# Side-chain replacements in a minibinder for Immunity protein 53

The target was Immunity protein 53 from Paenibacillus, possibly a single domain of it.

Target sequence: MGTDIHCFVEQKMYRYAGLDDTGIWISIDKWTKSSWAILYSERNEEAPWVVEREDMIFKDRNYNLFAILANIRNSDQMPFISEPRGLPDDVSPEIRLQMKYGDYHSTTWFTAKELLEYNWDQVFEFEDETMDGKVFIDTVNYMECSRAFLDVVKRLVARENPSNMRLIITFDS

Starting binder sequence: MEVPVKALFNIASYENIEEYREFVIDHLVSELKKKVPDKSEEELKEIVKKGLKEVYEKIDPSKSRLYEGTITLNVDN

Predicted complex (target, then binder):
């Protein structure tokens, strides 16, 4: 019921030590043969390599997080990081291929550095309405709704400099 | 002399994309040069290519898309 967030993860490799601008992004996701392998075999086709939803580094159905990351379903106009940025021009070839043939939309990306530097201590207040029409003030605590996501981001920076870790974030129908 | 260097690459991209392969080789040469500065870049590149070929021959591409590990490079002289 509803849209799920999907994350791919990339690590940057530099061509030469000390020249930080020259690099390629490499997917470090868990790539496996598609779980539909029997159907491809029956058609005499090779099963494609994919990152299955259950193997993605982060999976959540969290509409506040969607709104904060990319203005997705953000009818209350909560402060957000950016509009969807699309797929980066330098995305790894394997992610580009899966995104081309998948049913994904509203794709964006952030470095781990950007995500860690964002102000997650915000609390957003908004008016809401009970079913019988009474108006009340409700809140969104950014840290509370995003803690699981930020824990993933923190694990990535244990691996590599935050500028060299990137999440590709997308949504399925 | 055996010299360890870390490597990270997508196996299919390394095999099929020339610029990607050159990038991986250049990175490993740069890392090896730090450890063996007396060898020429051309000598180090041949050592790296040989080490990558040996690693690639042991990879089962039906079971993995990512190589992440330490390559042991044999540096003579």
């Amino acid at each position: 019921m509803g849209t799920d967030i999907h994350c791919f993860v990339e690590q940057k490799m530099y061509r030469y030590a000390g020249l930080d601008d020259t690099g390629i992004w490499i997917s470090i996701d868990k790539w496996t043969k598609s779980s539909w392998a029997i159907l491809y075999s029956e058609r005499n086709e090779e099963a494609p390599w994919v990152v299955e939803r259950e193997d993605m580094i982060f999976k959540d159905r969290n509409y506040n997080l969607f709104a904060i990351l990319a203005n997705i379903r953000n009818s209350d106009q909560m402060p957000f990081i950016s509009e969807p940025r699309g797929l980066p021009d330098d995305v790894s070839p394997e992610i580009r291929l899966q995104m081309k043939y998948g049913d994904y939309h509203s794709t964006t990306w952030f470095t781990a550095k950007e995500l860690l530097e964002y102000n997650w201590d915000q609390v957003f207040e908004f008016e809401d309405e009970t079913m019988d029409g009474k108006v009340f003030i409700d809140t969104v605590n950014y840290m509370e709704c995003s803690r699981a996501f930020l824990d993933v981001v923190k694990r990535l920076v244990a691996r590599e400099n935050p500028s060299n870790m990137r999440l590709i974030i997308t949504f399925d129908s | 002399m055996e010299v360890p260097v870390k490597a990270l690459f997508n196996i299919a991209s390394y095999e099929n994309i020339e610029e990607y392969r050159e990038f991986v080789i250049d990175h490993l040469v740069s890392e090896l040069k730090k450890k063996v500065p007396d060898k020429s870049e051309e000598e180090l590149k041949e050592i790296v290519k040989k080490g990558l070929k040996e690693v690639y021959e042991k990879i089962d591409p039906s079971k993995s898309r990512l190589y992440e590990g330490t390559i042991t490079l044999n540096v003579d002289n």

Every structure described here, and every gain, loss or tie, was a computational estimate rather than a measurement.

## K6E and A12L

The first variant replaced binder residues K6, in the first strand, and A12, in a loop, neither of which had a lasting target contact. Predicted affinity rose, and this variant became the incumbent, the design to beat. E6 made no steady contact, but L12 lay against target W49. Covering an aromatic ring with a larger nonpolar side chain plausibly helped, although the replacements were not tested separately.

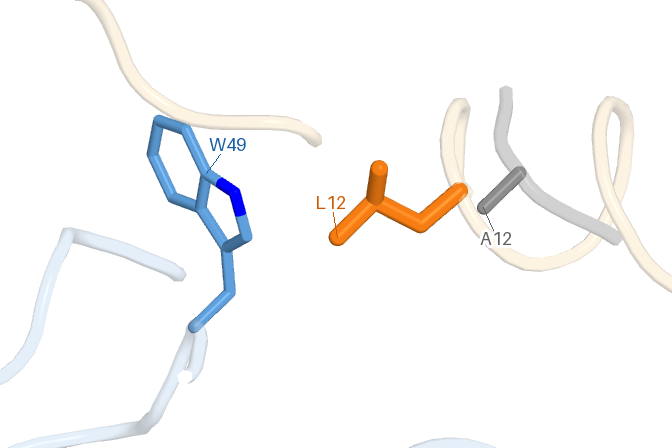
A12L beside target W49, with the old side chain gray, the new one orange and target residues blue. In every panel, a dashed line is a polar contact in that particular model; the text counts only contacts that most of the models share.

## L8I and V24F

In the incumbent, strand residue L8 rested on target Q11 and I28, while V24, in the first helix, only grazed target M13. The variant was far inferior by the score and was discarded. I8 exchanged the leucine's partners for target I26, and F24 reached both M13 and I26. Branching near the backbone at position 8, or the bulk at 24, may have disturbed the fit.

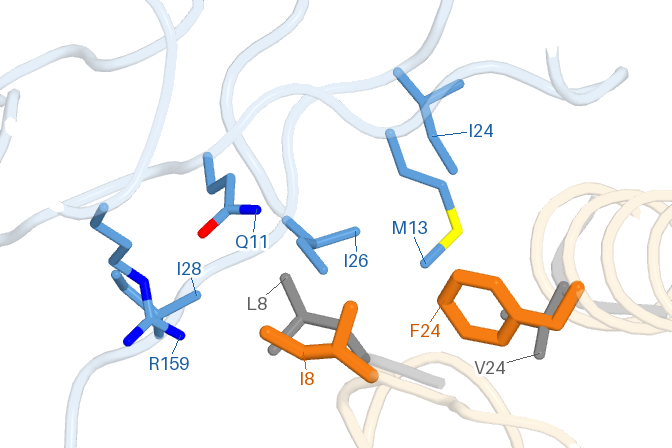
L8I and V24F among target Q11, M13, I24, I26, I28 and R159.

## Y20L and H27V

Both replacements lay in the binder's first helix. Y20 touched target I24, I26 and P93, while H27 lay against target M13 and hydrogen-bonded to the backbone of target Y14 and R15. Predicted affinity fell sharply, and the binder could not be placed reliably. Valine lacks histidine's polar ring and suits helices poorly, but Y20L may also have contributed.

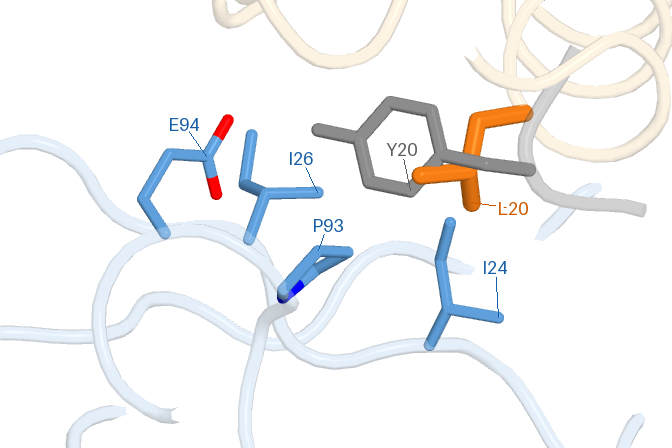
Y20L with target I24, I26, P93 and E94.

## L12R, K63E and L66M

Binder L12 sat against target W49, loop residue K63 brushed target W31 and W49, and L66, in the second strand, met target I28. The variant was much inferior by the score, with no dependable binding geometry. Placing a charge at position 12 and loosening the fit against I28 were both possible causes, and the charge reversal at 63 could not be excluded.

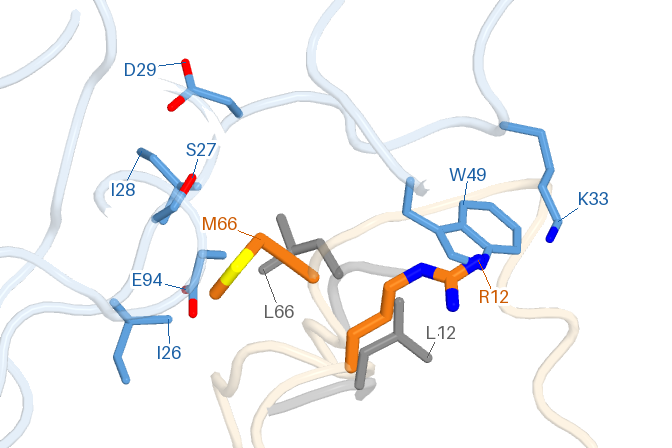
L66M and L12R laid onto the earlier design's pose, near target I28, D29, W49 and E94.

## L12K and Y20F

This variant altered binder L12, the partner of target W49, and Y20, which lay on target I24, I26 and P93. Predicted affinity was far lower, and the docking was again uncertain. Lysine, like arginine, may have been a poor substitute for a compact nonpolar group, though the loss of the tyrosine hydroxyl confounded the comparison.

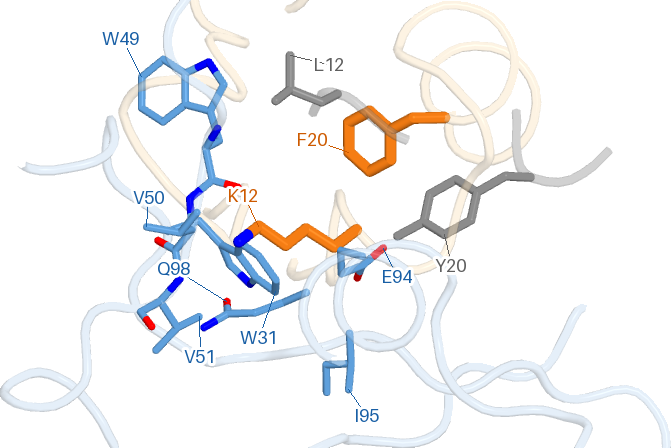
Y20F and L12K laid onto the earlier design's pose, with target residues including W31, W49 and E94.

## Y20H

Binder Y20, with its contacts to target I24, I26 and P93, was next replaced alone. Predicted affinity fell steeply. H20 retained only I24, and despite new contacts around the binder's first strand and adjoining loop, binder S30 and S64 lost their hydrogen bonds to the target backbone. A polar imidazole probably suited these largely nonpolar surroundings poorly.

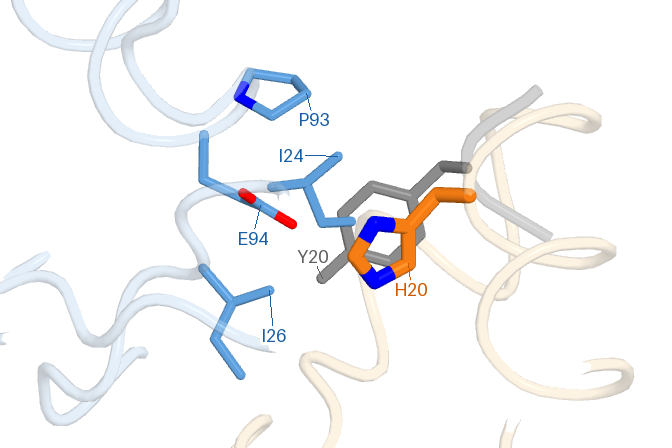
Y20H near target I24, I26, P93 and E94.

## P4E, Y56F and R65P

Binder P4, in the first strand, and Y56, in the second helix, had no persistent target contacts. Loop residue R65 touched target W49 and shared a backbone hydrogen bond with target W31. Superior by the score, the variant became the incumbent with all three replacements. P65 nestled against both tryptophans, while E4 and F56 stayed off the interface. Proline may have stiffened the loop while offering a compact surface to the rings, but its contribution was not isolated.

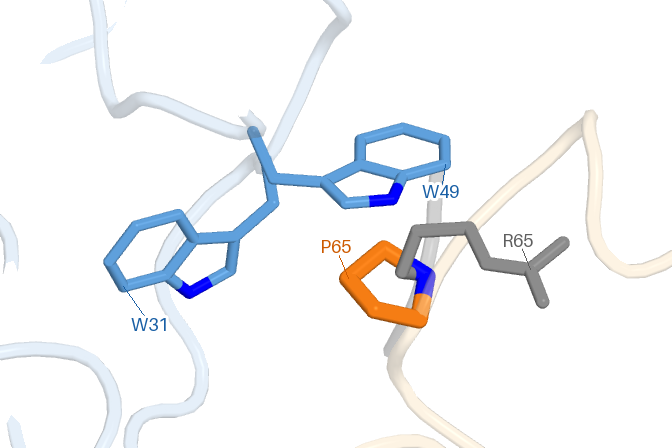
R65P beside target W31 and W49.

## L12M, E31Q and E68L

Binder L12 contacted target W49, helix residue E31 hydrogen-bonded to target Y14, and strand residue E68 formed a salt bridge with target R159. A large fall in predicted affinity followed, and no trustworthy complex emerged. Leucine at 68 could not pair with arginine, which offered one explanation among three simultaneous changes.

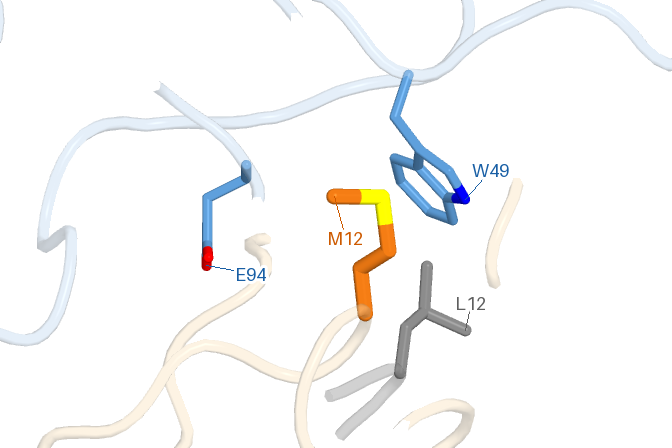
L12M with target W49 and E94.

## L8T

In the incumbent, binder L8 lay among target Q11, I26 and I28. With threonine there, predicted affinity was much lower and the binder's position became uncertain. This isolated replacement suggested that the target's isoleucines needed leucine's reach and nonpolar surface. Threonine, like the isoleucine tried earlier, also branches close to the backbone.

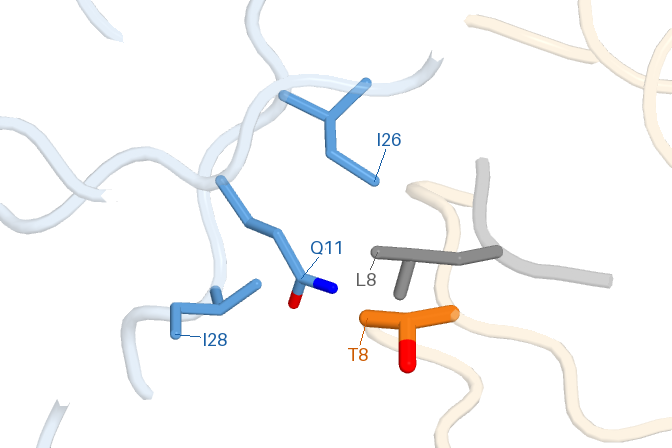
L8T with target Q11, I26 and I28.

## L73F

Binder L73, in the second strand, made no regular contact with the target. Predicted affinity was essentially unchanged, so the incumbent stayed. F73 was likewise clear of the interface, where extra bulk apparently mattered little.

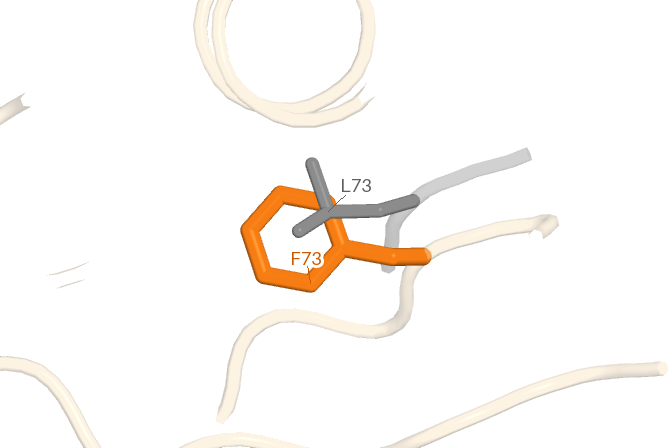
L73F, with no target residue close enough to be drawn.

## I17M and P65Y

Binder I17, in the first helix, touched target P93, and P65 rested on target W31 and W49. The variant proved far inferior by the score. M17 kept P93, and Y65 kept both tryptophans while also reaching target D29 and K30. The broader contact did not explain the decline, although losing proline's restraint on the loop might have contributed.

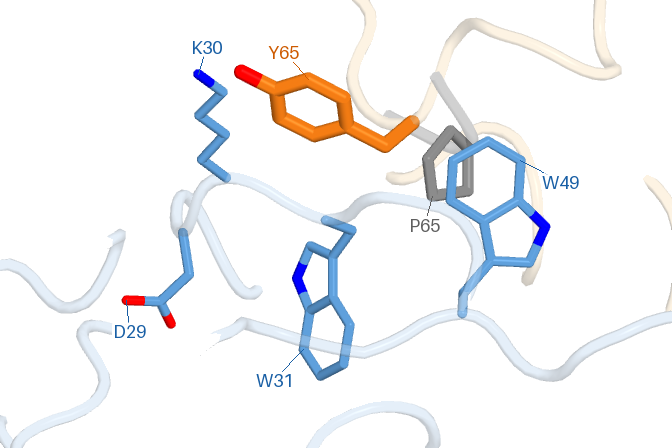
P65Y with target D29, K30, W31 and W49.

## E15K

Binder loop residue E15 had no stable target contact. On reversal of its charge, predicted affinity fell. K15 made no such contact either, but the salt bridge between binder E68 and target R159 disappeared. The effect was presumably indirect, through electrostatics or a small shift of the binder.

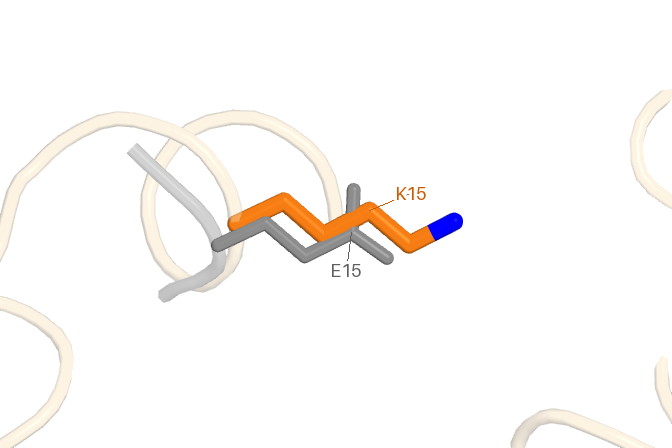
E15K, with no target residue near enough to appear.

## L12I, F23Y and E68D

Binder L12 met target W49, helix residue F23 spread across target M13, Y14, R15, G23 and I24, and E68 paired with target R159. The variant was about level by the score and was not adopted. I12 kept W49 and D68 kept the salt bridge, while Y23 held on to R15, G23 and I24. Preserving each side chain's chemical class seemed sufficient in this combination.

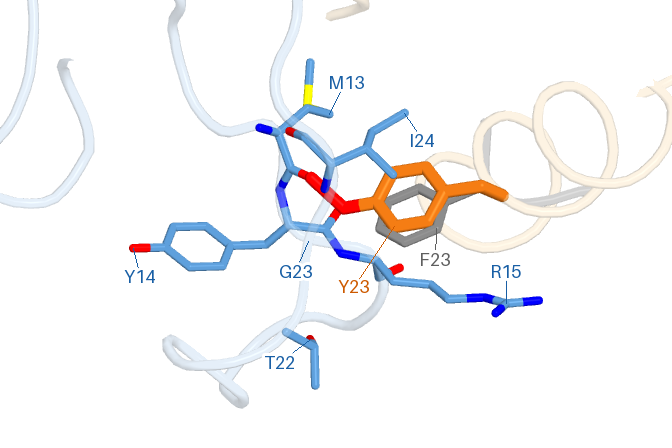
F23Y among target M13, Y14, R15, T22, G23 and I24.

## E31L, K63W and P65I

Binder E31 hydrogen-bonded to target Y14, K63 skimmed target W49, and P65 lay on target W31 and W49. Predicted affinity was lower than the incumbent's. L31 traded its hydrogen bond for contact with target A17, W63 hardly engaged the target, and I65 kept both tryptophans. Binder D26 also lost its hydrogen bond to target Y16. The added nonpolar bulk apparently did not repay the loss of these bonds or of the proline.

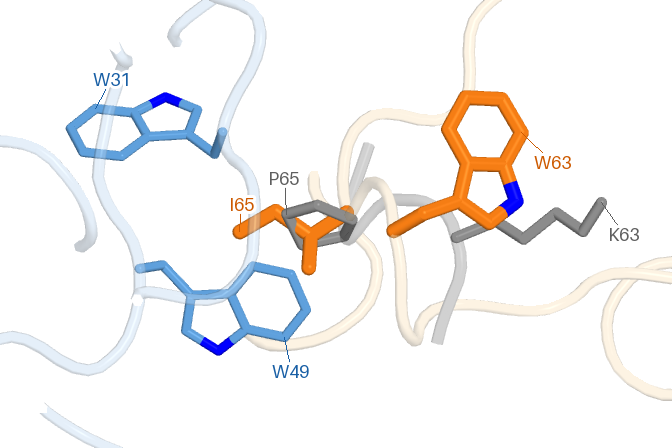
P65I and K63W near target W31 and W49.

## Y20M

Binder Y20 now rested on target I24 and P93. Predicted affinity rose with methionine in its place, making this variant the incumbent. M20 itself had no steady target contact, and binder I17 lost target P93. Binder N10, however, gained contact with target I26 and hydrogen bonds to target E94 and the S27 backbone. A flexible, unbranched side chain may have let the binder settle differently. The S27 bond alone was no explanation, since it had also appeared with Y20H.

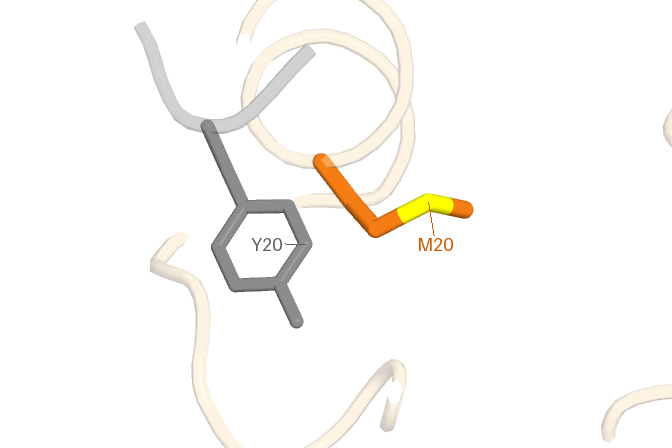
Y20M, with the old binder laid onto the new pose and no target residue close enough to be drawn.

## F23H and L66M

Binder F23 covered target M13, Y14, R15 and I24, and L66 adjoined target I28. By the score, the variant was greatly inferior. H23 retained only R15 and I24, M66 kept I28, and binder E68 lost its salt bridge to target R159. Tyrosine had been tolerated with a similar loss of contacts, so histidine's smaller, more polar ring was one suspect. L66M, present in an earlier poor variant, was another.

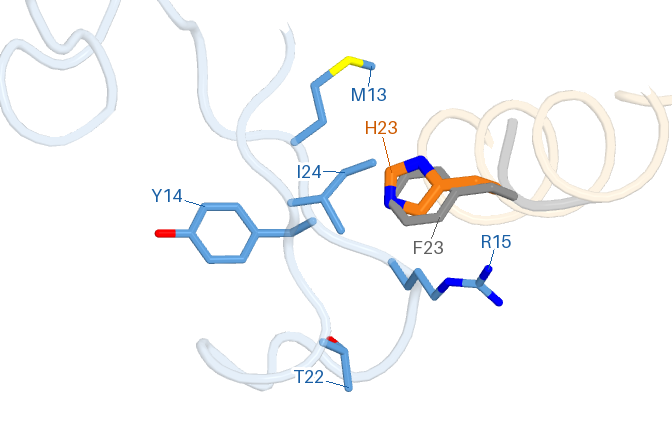
F23H with target M13, Y14, R15, T22 and I24.

## H27D

Binder H27 lay against target M13 and R15 and hydrogen-bonded to the backbone of target Y14 and R15. Predicted affinity fell drastically, leaving no credible bound arrangement. Aspartate lacks the ring and, when charged, cannot donate a side-chain hydrogen bond. Together with the H27V variant, this suggested that histidine's combination of shape and polarity mattered.

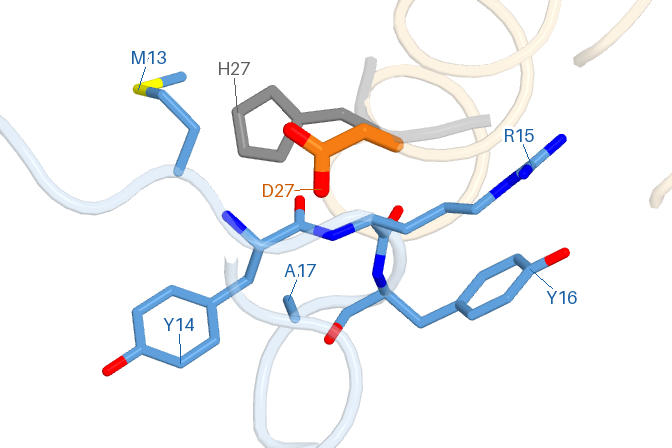
H27D laid onto the earlier design's pose, beside target M13, Y14, R15, Y16 and A17.

## The resulting design

The best design was the Y20M variant, which also carried P4E, K6E, A12L, Y56F and R65P. It was far superior to the starting binder by the score, and its interface was predicted with confidence.

Final binder sequence: MEVEVEALFNILSYENIEEMREFVIDHLVSELKKKVPDKSEEELKEIVKKGLKEVFEKIDPSKSPLYEGTITLNVDN

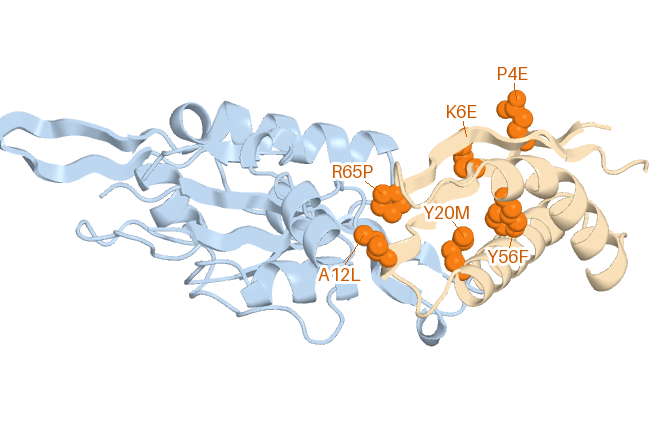
The whole final complex, with the target pale blue, the binder pale orange and side chains differing from the start as orange spheres.

## What the predictions favored

The predictions favored nonpolar cover for the target's strands and tryptophans: binder L8 against target M13, I26 and I28, binder L66 against I28, and binder L12 and P65 against W31 and W49. Isoleucine appeared acceptable at position 12. Along target M13 to A17, they favored a binder helix presenting phenylalanine or perhaps tyrosine at 23 and histidine at 27, with methionine at 20 just off the interface.

Polar contacts completed the modelled interface. Binder D26 paired with target R15, an acid at binder position 68 paired with target R159, binder N10 and S13 bonded to target E94, and binder S30 bonded to the target A17 backbone. Of these binder positions, only 68 was varied.

The clearest replacements to avoid were L8T, E15K, Y20H and H27D, each unfavorable alone. Positive charge at binder position 12, histidine at 23, methionine at 66, larger residues at 65 and loss of the acid at 31 or 68 were disfavored only in combinations, and so remained less certain.